# Editing a minibinder against enamine deaminase RidA

Our target is the enamine deaminase RidA from Pseudomonadota: MNLKRNNYSKLKDPVGPYVHAVKHNDTLYVSGLTAFGTDNQNASIEKQAKTIFELISTIAKEEHVDLSSLIKVTLFVSDLSKIALLREELSKIYDKHIPASSLVKVDALFSPEIKIEVEAILALPNYSVTDLNK

We start from this 86-residue minibinder: SKKARRLARRILRLLQRFPKNADDELIEEIVNVMMIMMESDNPENYEESLEDLIEDFSERNGLSKKQRKELKKARRKFVRAVLEAQ

Structure prediction before any mutation:
């Protein structure tokens, strides 16, 4: 079974019964992340999103990929009033590598200052010596 | 690019030849990163990962100073070829 559960030292320890990510075969499943405990935990939704994707990028780097490997994101937001600012920031973050995406409003997130939570799925290319020699 | 791929194969040959005992797992990891770099729009994002893996390989396999220098030179040539192909 190709199942590995990882916590990454550059991120805060999980505060509940989850790991930062689970690798299954060539796919990485990243737990929902927020800006909680960062300098931007009280910031606007687009700044919180930027912070979250910086955390996802840190995880991606540990797995030898970057955000161009995003397969899918799910965006949980507490308020839709600032969605245009969020979408502008997401366009900058994704650039030309746009993932599959769901954006949904929820009644509440972890705490009132948290405006967005993102869970992500990334592709992990698995090239071999055989691939190099082809 | 064909140049980058040829230089990656040179690195592979050194990784297979230099250690006394085969280190297939780490060799596969290094090859994976080199292939990712050749296919990436932003290969510069992987330079540190490749450097770290080659240093880990050298340390784990007790490579000589001469062998480490040869691998570092080969890595630099590979990285240059990848970046120039952008």
């Amino acid at each position: 079974m190709n199942l590995k559960r990882n916590n990454y030292s550059k991120l805060k320890d999980p505060v509940g019964p989850y790991v930062h990510a689970v690798k299954h075969n060539d796919t990485l499943y990243v737990s929902g992340l927020t800006a909680f405990g960062t300098d931007n935990q009280n910031a606007s939704i687009e700044k919180q999103a930027k912070t979250i994707f910086e955390l996802i990028s840190t995880i991606a780097k540990e797995e030898h990929v970057d955000l161009s490997s995003l397969i899918k994101v799910t965006l949980f937001v507490s308020d839709l009033s600032k969605i245009a600012l969020l979408r502008e920031e997401l366009s900058k973050i994704y650039d030309k590598h746009i993932p599959a995406s769901s954006l949904v409003k929820v009644d509440a997130l972890f705490s009132p200052e948290i405006k967005i939570e993102v869970e992500a799925i990334l592709a992990l290319p698995n090239y071999s010596v055989t691939d190099l020699n082809k | 690019s064909k140049k980058a791929r040829r230089l990656a194969r040179r690195i592979l040959r050194l990784l297979q030849r230099f250690p006394k005992n085969a280190d297939d797992e780490l060799i596969e990891e290094i090859v994976n990163v080199m292939m990712i770099m050749m296919e990436s729009d932003n290969p510069e994002n992987y330079e540190e990962s490749l450097e770290d893996l080659i240093e880990d390989f050298s340390e784990r396999n007790g490579l000589s100073k001469k062998q480490r220098k040869e691998l570092k030179k080969a890595r630099r040539k590979f990285v240059r070829a990848v970046l120039e192909a952008q």

Every structure and outcome here is a computed prediction, with no laboratory measurement behind it.

## N32K

We begin in binder helix 2 with N32K. N32 hydrogen-bonds to the backbone of target P125 and Y127 and rests against N126.

The variant is predicted to underperform the starting design, which remains our baseline. The model cannot place it confidently. Lysine is probably a poor substitute for a short amide that both donates and accepts hydrogen bonds.

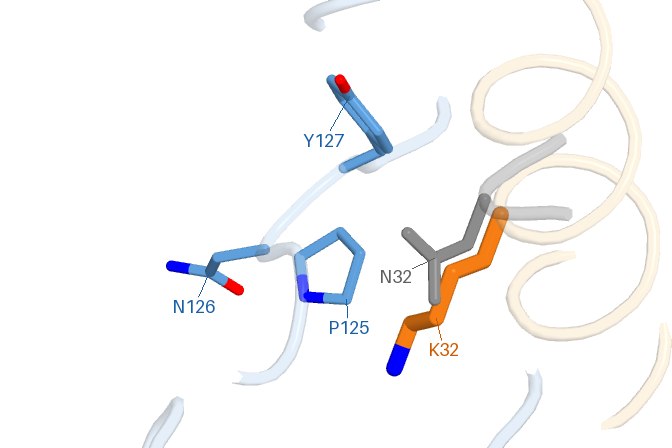
Binder edit N32K, with the old side chain gray, the new one orange, and target P125, N126 and Y127 blue. Dashes in these pictures mark polar contacts in a single prediction; the text counts only contacts that most of the models share.

## R9W and L53N

R9, in binder helix 1, lies against target L132 and hydrogen-bonds to the backbone of L132 and K134. Binder L53, in helix 3, only grazes target H64.

Together, R9W and L53N greatly weaken predicted binding, and we drop them. No reliable complex emerges. Losing arginine's hydrogen bonds may matter, but so may disturbing the binder's own packing at position 53.

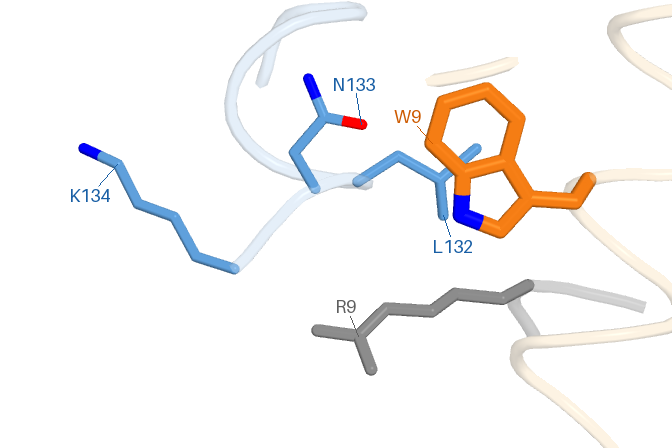
Binder edit R9W beside target L132, N133 and K134.

## N32V and M38S

Now we evaluate N32V with M38S, both in helix 2. Binder N32 bonds to the target backbone at P125 and Y127, while binder M38 hardly reaches target L132.

This variant is expected to bind far more weakly than the baseline, and its placement is uncertain. Valine's side chain cannot hydrogen-bond, though M38S may share the blame.

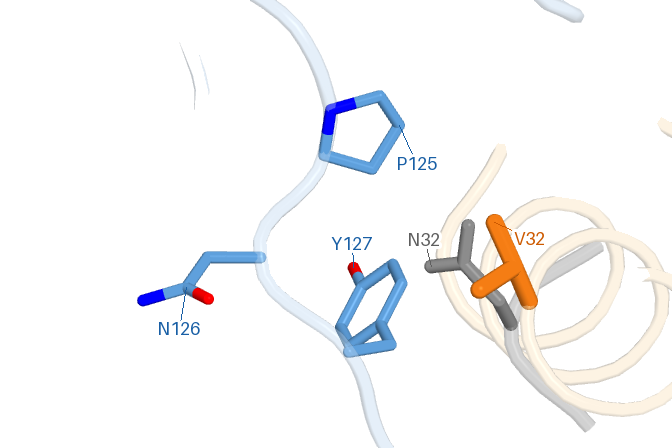
Binder edit N32V beside target P125, N126 and Y127.

## N32I and E39V

N32I replaces the same backbone-binding asparagine, and E39V changes a helix 2 residue that brushes target Y127.

In the model, this variant underperforms the baseline. Binder I32 sits against target P125 and Y127 without the hydrogen bonds. Binder E25 gains a salt bridge to target K4, while binder D41 loses its hydrogen bond to target H97. Packing apparently cannot replace the amide, although the edits are not separated.

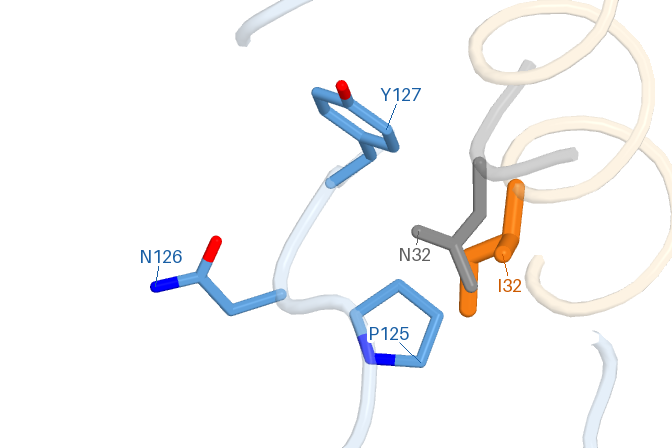
Binder edit N32I with target P125, N126 and Y127.

## R5Q and L12T

In binder helix 1, R5 hydrogen-bonds to the backbone of target D131 and L132. Binder L12 nestles against target V129 and L132.

R5Q with L12T weakens predicted binding and leaves no trustworthy pose. Glutamine may lack the reach, or threonine the hydrophobic surface, to hold this end of the target.

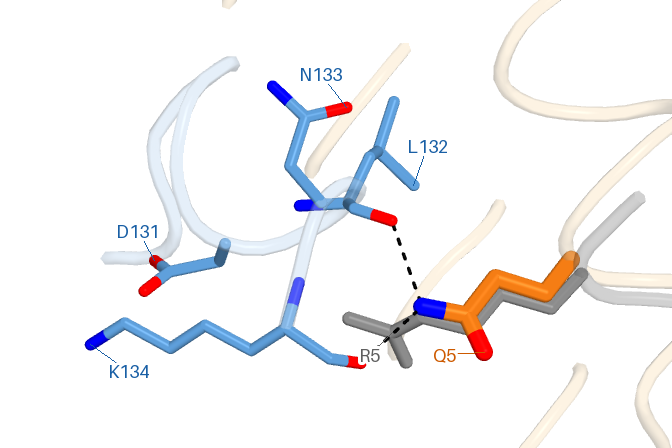
Binder edit R5Q near target D131, L132, N133 and K134.

## V33L and Y46Q

Next we evaluate V33L in helix 2 and Y46Q in helix 3. Both original residues touch target H64, and the tyrosine also contacts target V65 and hydrogen-bonds to D66.

This variant is computed to bind about as strongly as the baseline, so we do not adopt it. Binder L33 still meets target H64, and binder Q46 keeps a hydrogen bond to target D66. The aromatic ring seems dispensable, at least alongside V33L.

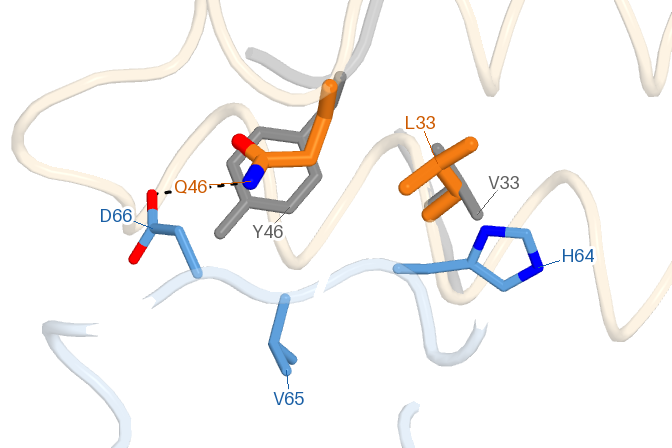
Binder edits Y46Q and V33L with target H64, V65 and D66.

## A8G

A8G removes a methyl group in binder helix 1 that rests on target L132.

The variant is predicted to perform like the baseline, which we keep. Glycine scarcely touches that leucine, suggesting that the methyl contributes little.

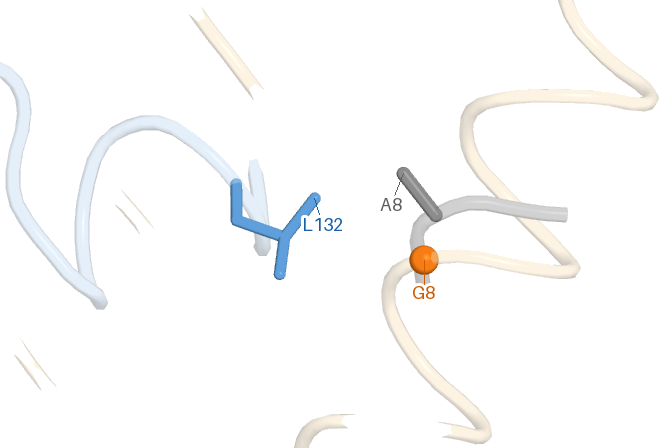
Binder edit A8G beside target L132.

## A8Y and M35Y

Binder A8 and M35, the latter in helix 2, both contact target L132. The methionine also lies against target Y127 and D131.

Combining A8Y and M35Y sharply weakens modelled binding. There is no dependable structure to inspect, but either ring, or both, could crowd the space around target L132.

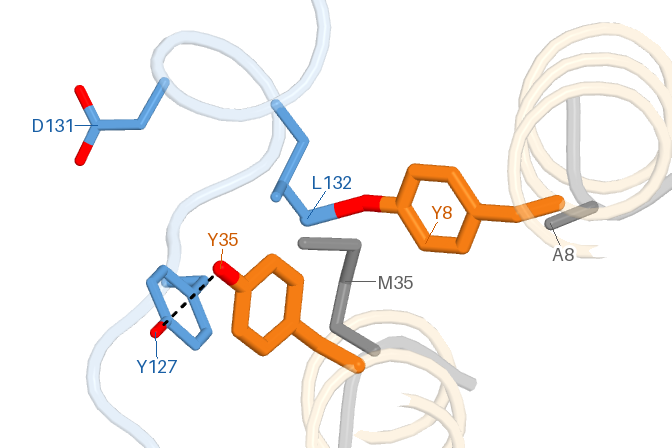
Binder edits M35Y and A8Y with target Y127, D131 and L132.

## E28Q

We turn to E28Q in helix 2. Binder E28 leans on target S128 and V129 and hydrogen-bonds to the V129 backbone.

This variant is expected to bind about as strongly as the baseline, and we leave it aside. Binder Q28 bonds to the backbone of target Y127 instead. Contacts elsewhere come and go, and the exchanges seem to balance.

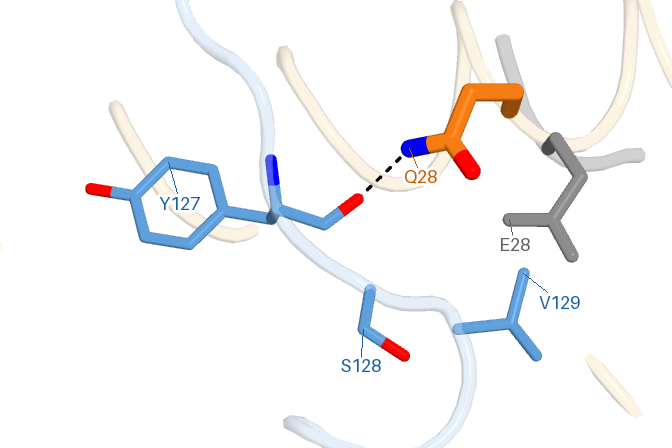
Binder edit E28Q near target Y127, S128 and V129.

## M35V

M35V, on its own, shortens the binder side chain that spans target Y127, D131 and L132.

The prediction puts this variant below the baseline, with no confident docking. Short, branched valine probably cannot follow that surface as flexible methionine does, and it suits a helix less well.

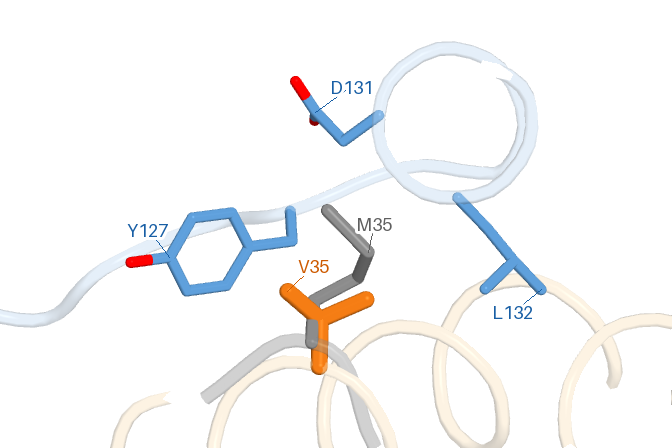
Binder edit M35V beside target Y127, D131 and L132.

## E28K

E28K reverses the charge where the binder meets target S128 and V129.

The edit leaves predicted binding about as it is, and the baseline stands. Binder K28 hydrogen-bonds to target N126 and the Y127 backbone, while binder V31 loses its packing against target S128 and V129. Charge appears to matter little here.

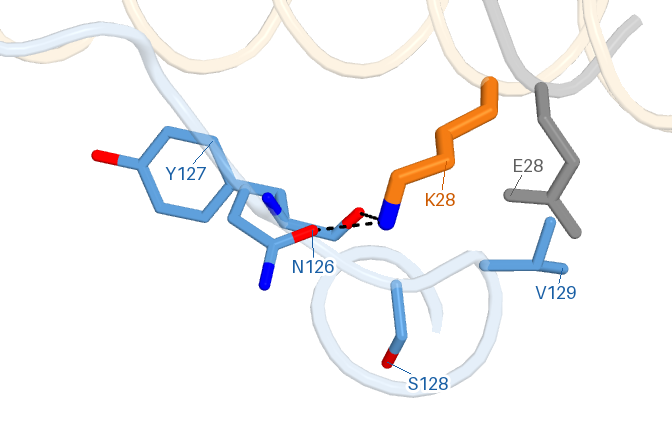
Binder edit E28K with target N126, Y127, S128 and V129.

## E28V and Y46D

Here we evaluate E28V with Y46D. Binder E28 bonds to the backbone of target V129, and binder Y46 contacts target H64, V65 and D66.

This variant is predicted to bind more weakly than the baseline, and its pose is unresolved. Valine offers no side-chain hydrogen bond, and aspartate may repel target D66. We cannot tell which matters.

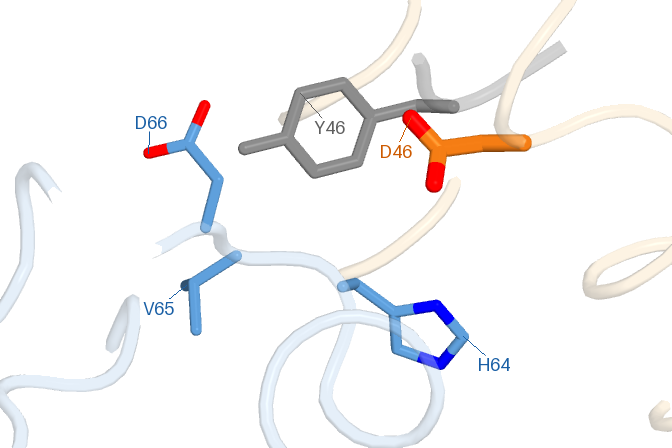
Binder edit Y46D near target H64, V65 and D66.

## I36Q

I36Q puts an amide in helix 2, where binder I36 rests against target P125 and Y127.

The variant is predicted to outperform the baseline by a large margin, and it becomes our new baseline. Binder Q36 keeps that packing and adds a hydrogen bond to the backbone of target H64. Nearby contacts shift too: binder E48 now packs against target K61, while binder E29 and Y46 lose contacts with target H64. The likely gain comes from one side chain bridging separate target loops.

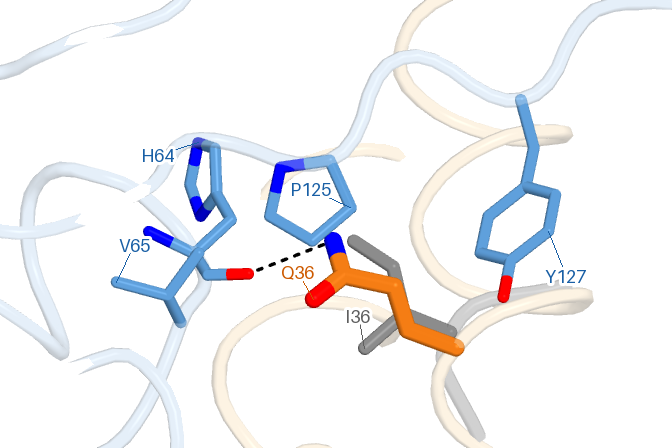
Binder edit I36Q among target H64, V65, P125 and Y127.

## E28D

With I36Q in place, E28D shortens the binder side chain that contacts target S128 and V129.

The edit leaves computed binding essentially unchanged and is not carried forward. Binder D28 only skims target Y127 and V129, so the glutamate's contacts appear expendable.

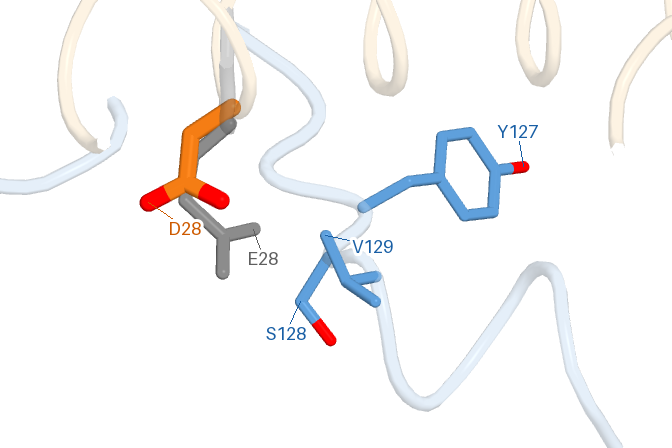
Binder edit E28D near target Y127, S128 and V129.

## N42K and E48D

We now evaluate N42K with E48D. Binder N42, in the loop between helices 2 and 3, grazes target D66. Binder E48, in helix 3, packs against target K61 and forms a salt bridge with it.

This variant is expected to bind more strongly, and both edits join the baseline. Binder K42 makes a salt bridge to target D95, and binder D48 preserves the contacts with target K61. Binder R5 also gains a hydrogen bond to the backbone of target K134. The added charge pair is a plausible cause, but neither edit is tested alone.

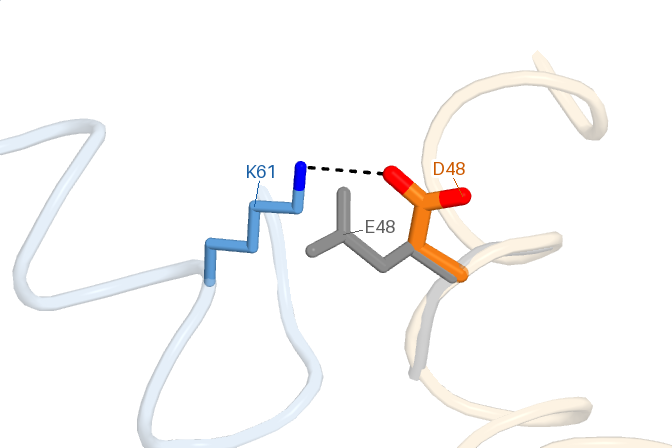
Binder edit E48D beside target K61.

## E28D and N32S

On this baseline we pair E28D with N32S. Binder E28 bonds to the target backbone at V129, and binder N32 does so at P125 and Y127.

The variant underperforms the baseline in the model, so we discard it. Binder D28 keeps its backbone bond, but binder S32 bonds only to target P125. Among other shifts, binder D41 comes close to the like-charged target D95. Since E28D was neutral earlier, suspicion falls on the serine.

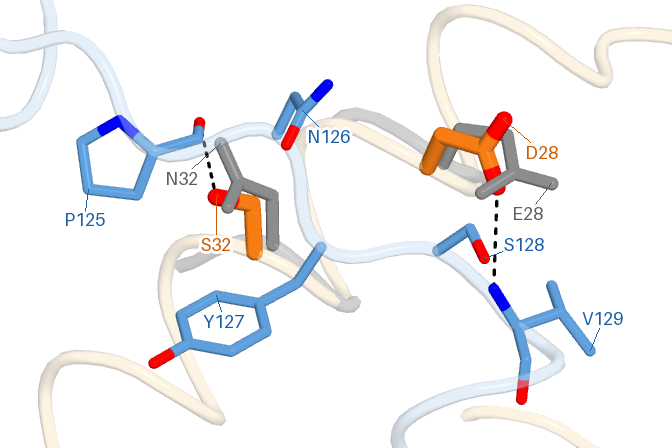
Binder edits E28D and N32S with target P125, N126, Y127, S128 and V129.

## N32S

N32S alone replaces the binder asparagine that bonds to the target backbone at P125 and Y127 and lies against N126 and Y127.

The edit weakens predicted binding, and the baseline stays. The bond to target Y127 is again lost, and binder D41 again approaches target D95. Binder E39 picks up contacts with target Y127, apparently without compensating. Serine seems too small to span the backbone as asparagine does.

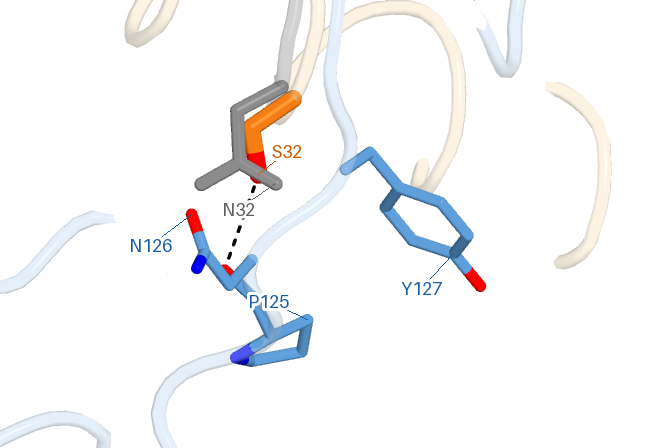
Binder edit N32S beside target P125, N126 and Y127.

## I36Q, N42K and E48D together

Our best design carries these three edits and is predicted to bind far better than the start, with a confidently modelled interface.

Here is its sequence: SKKARRLARRILRLLQRFPKNADDELIEEIVNVMMQMMESDKPENYEDSLEDLIEDFSERNGLSKKQRKELKKARRKFVRAVLEAQ

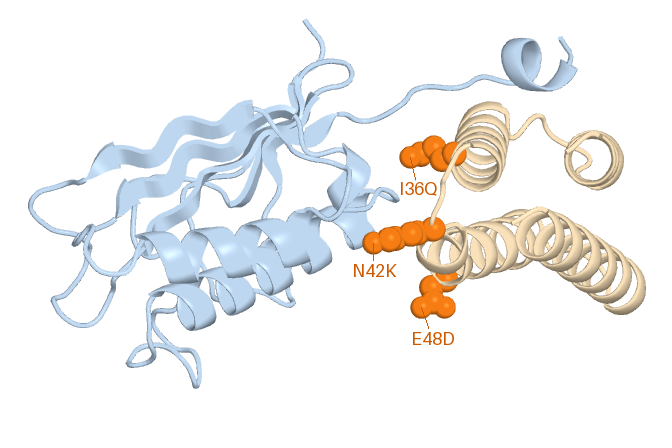
The whole final complex, with the target pale blue, the binder pale orange, and the side chains changed by I36Q, N42K and E48D as orange spheres.

So what does this target want? The predictions favor amides in binder helix 2 that reach the target backbone: N32 for target P125 and Y127, and binder Q36 for target H64. They favor flexible M35 in the binder against target Y127, D131 and L132. Binder R5, R9 and L12 also surround target L132 and look worth keeping, though they are changed only in paired edits.

The predictions also favor complementary charges, with binder K42 facing target D95 and binder D48 facing target K61, and they suggest keeping an uncharged hydrogen-bonding residue at binder position 46 for target D66. Binder position 28 tolerates Q, K or D, and position 8 tolerates glycine.

They argue against replacing binder N32 or putting valine at 35. With less certainty, because the edits come in pairs, they also argue against tyrosines at binder positions 8 and 35 and an acid at 46.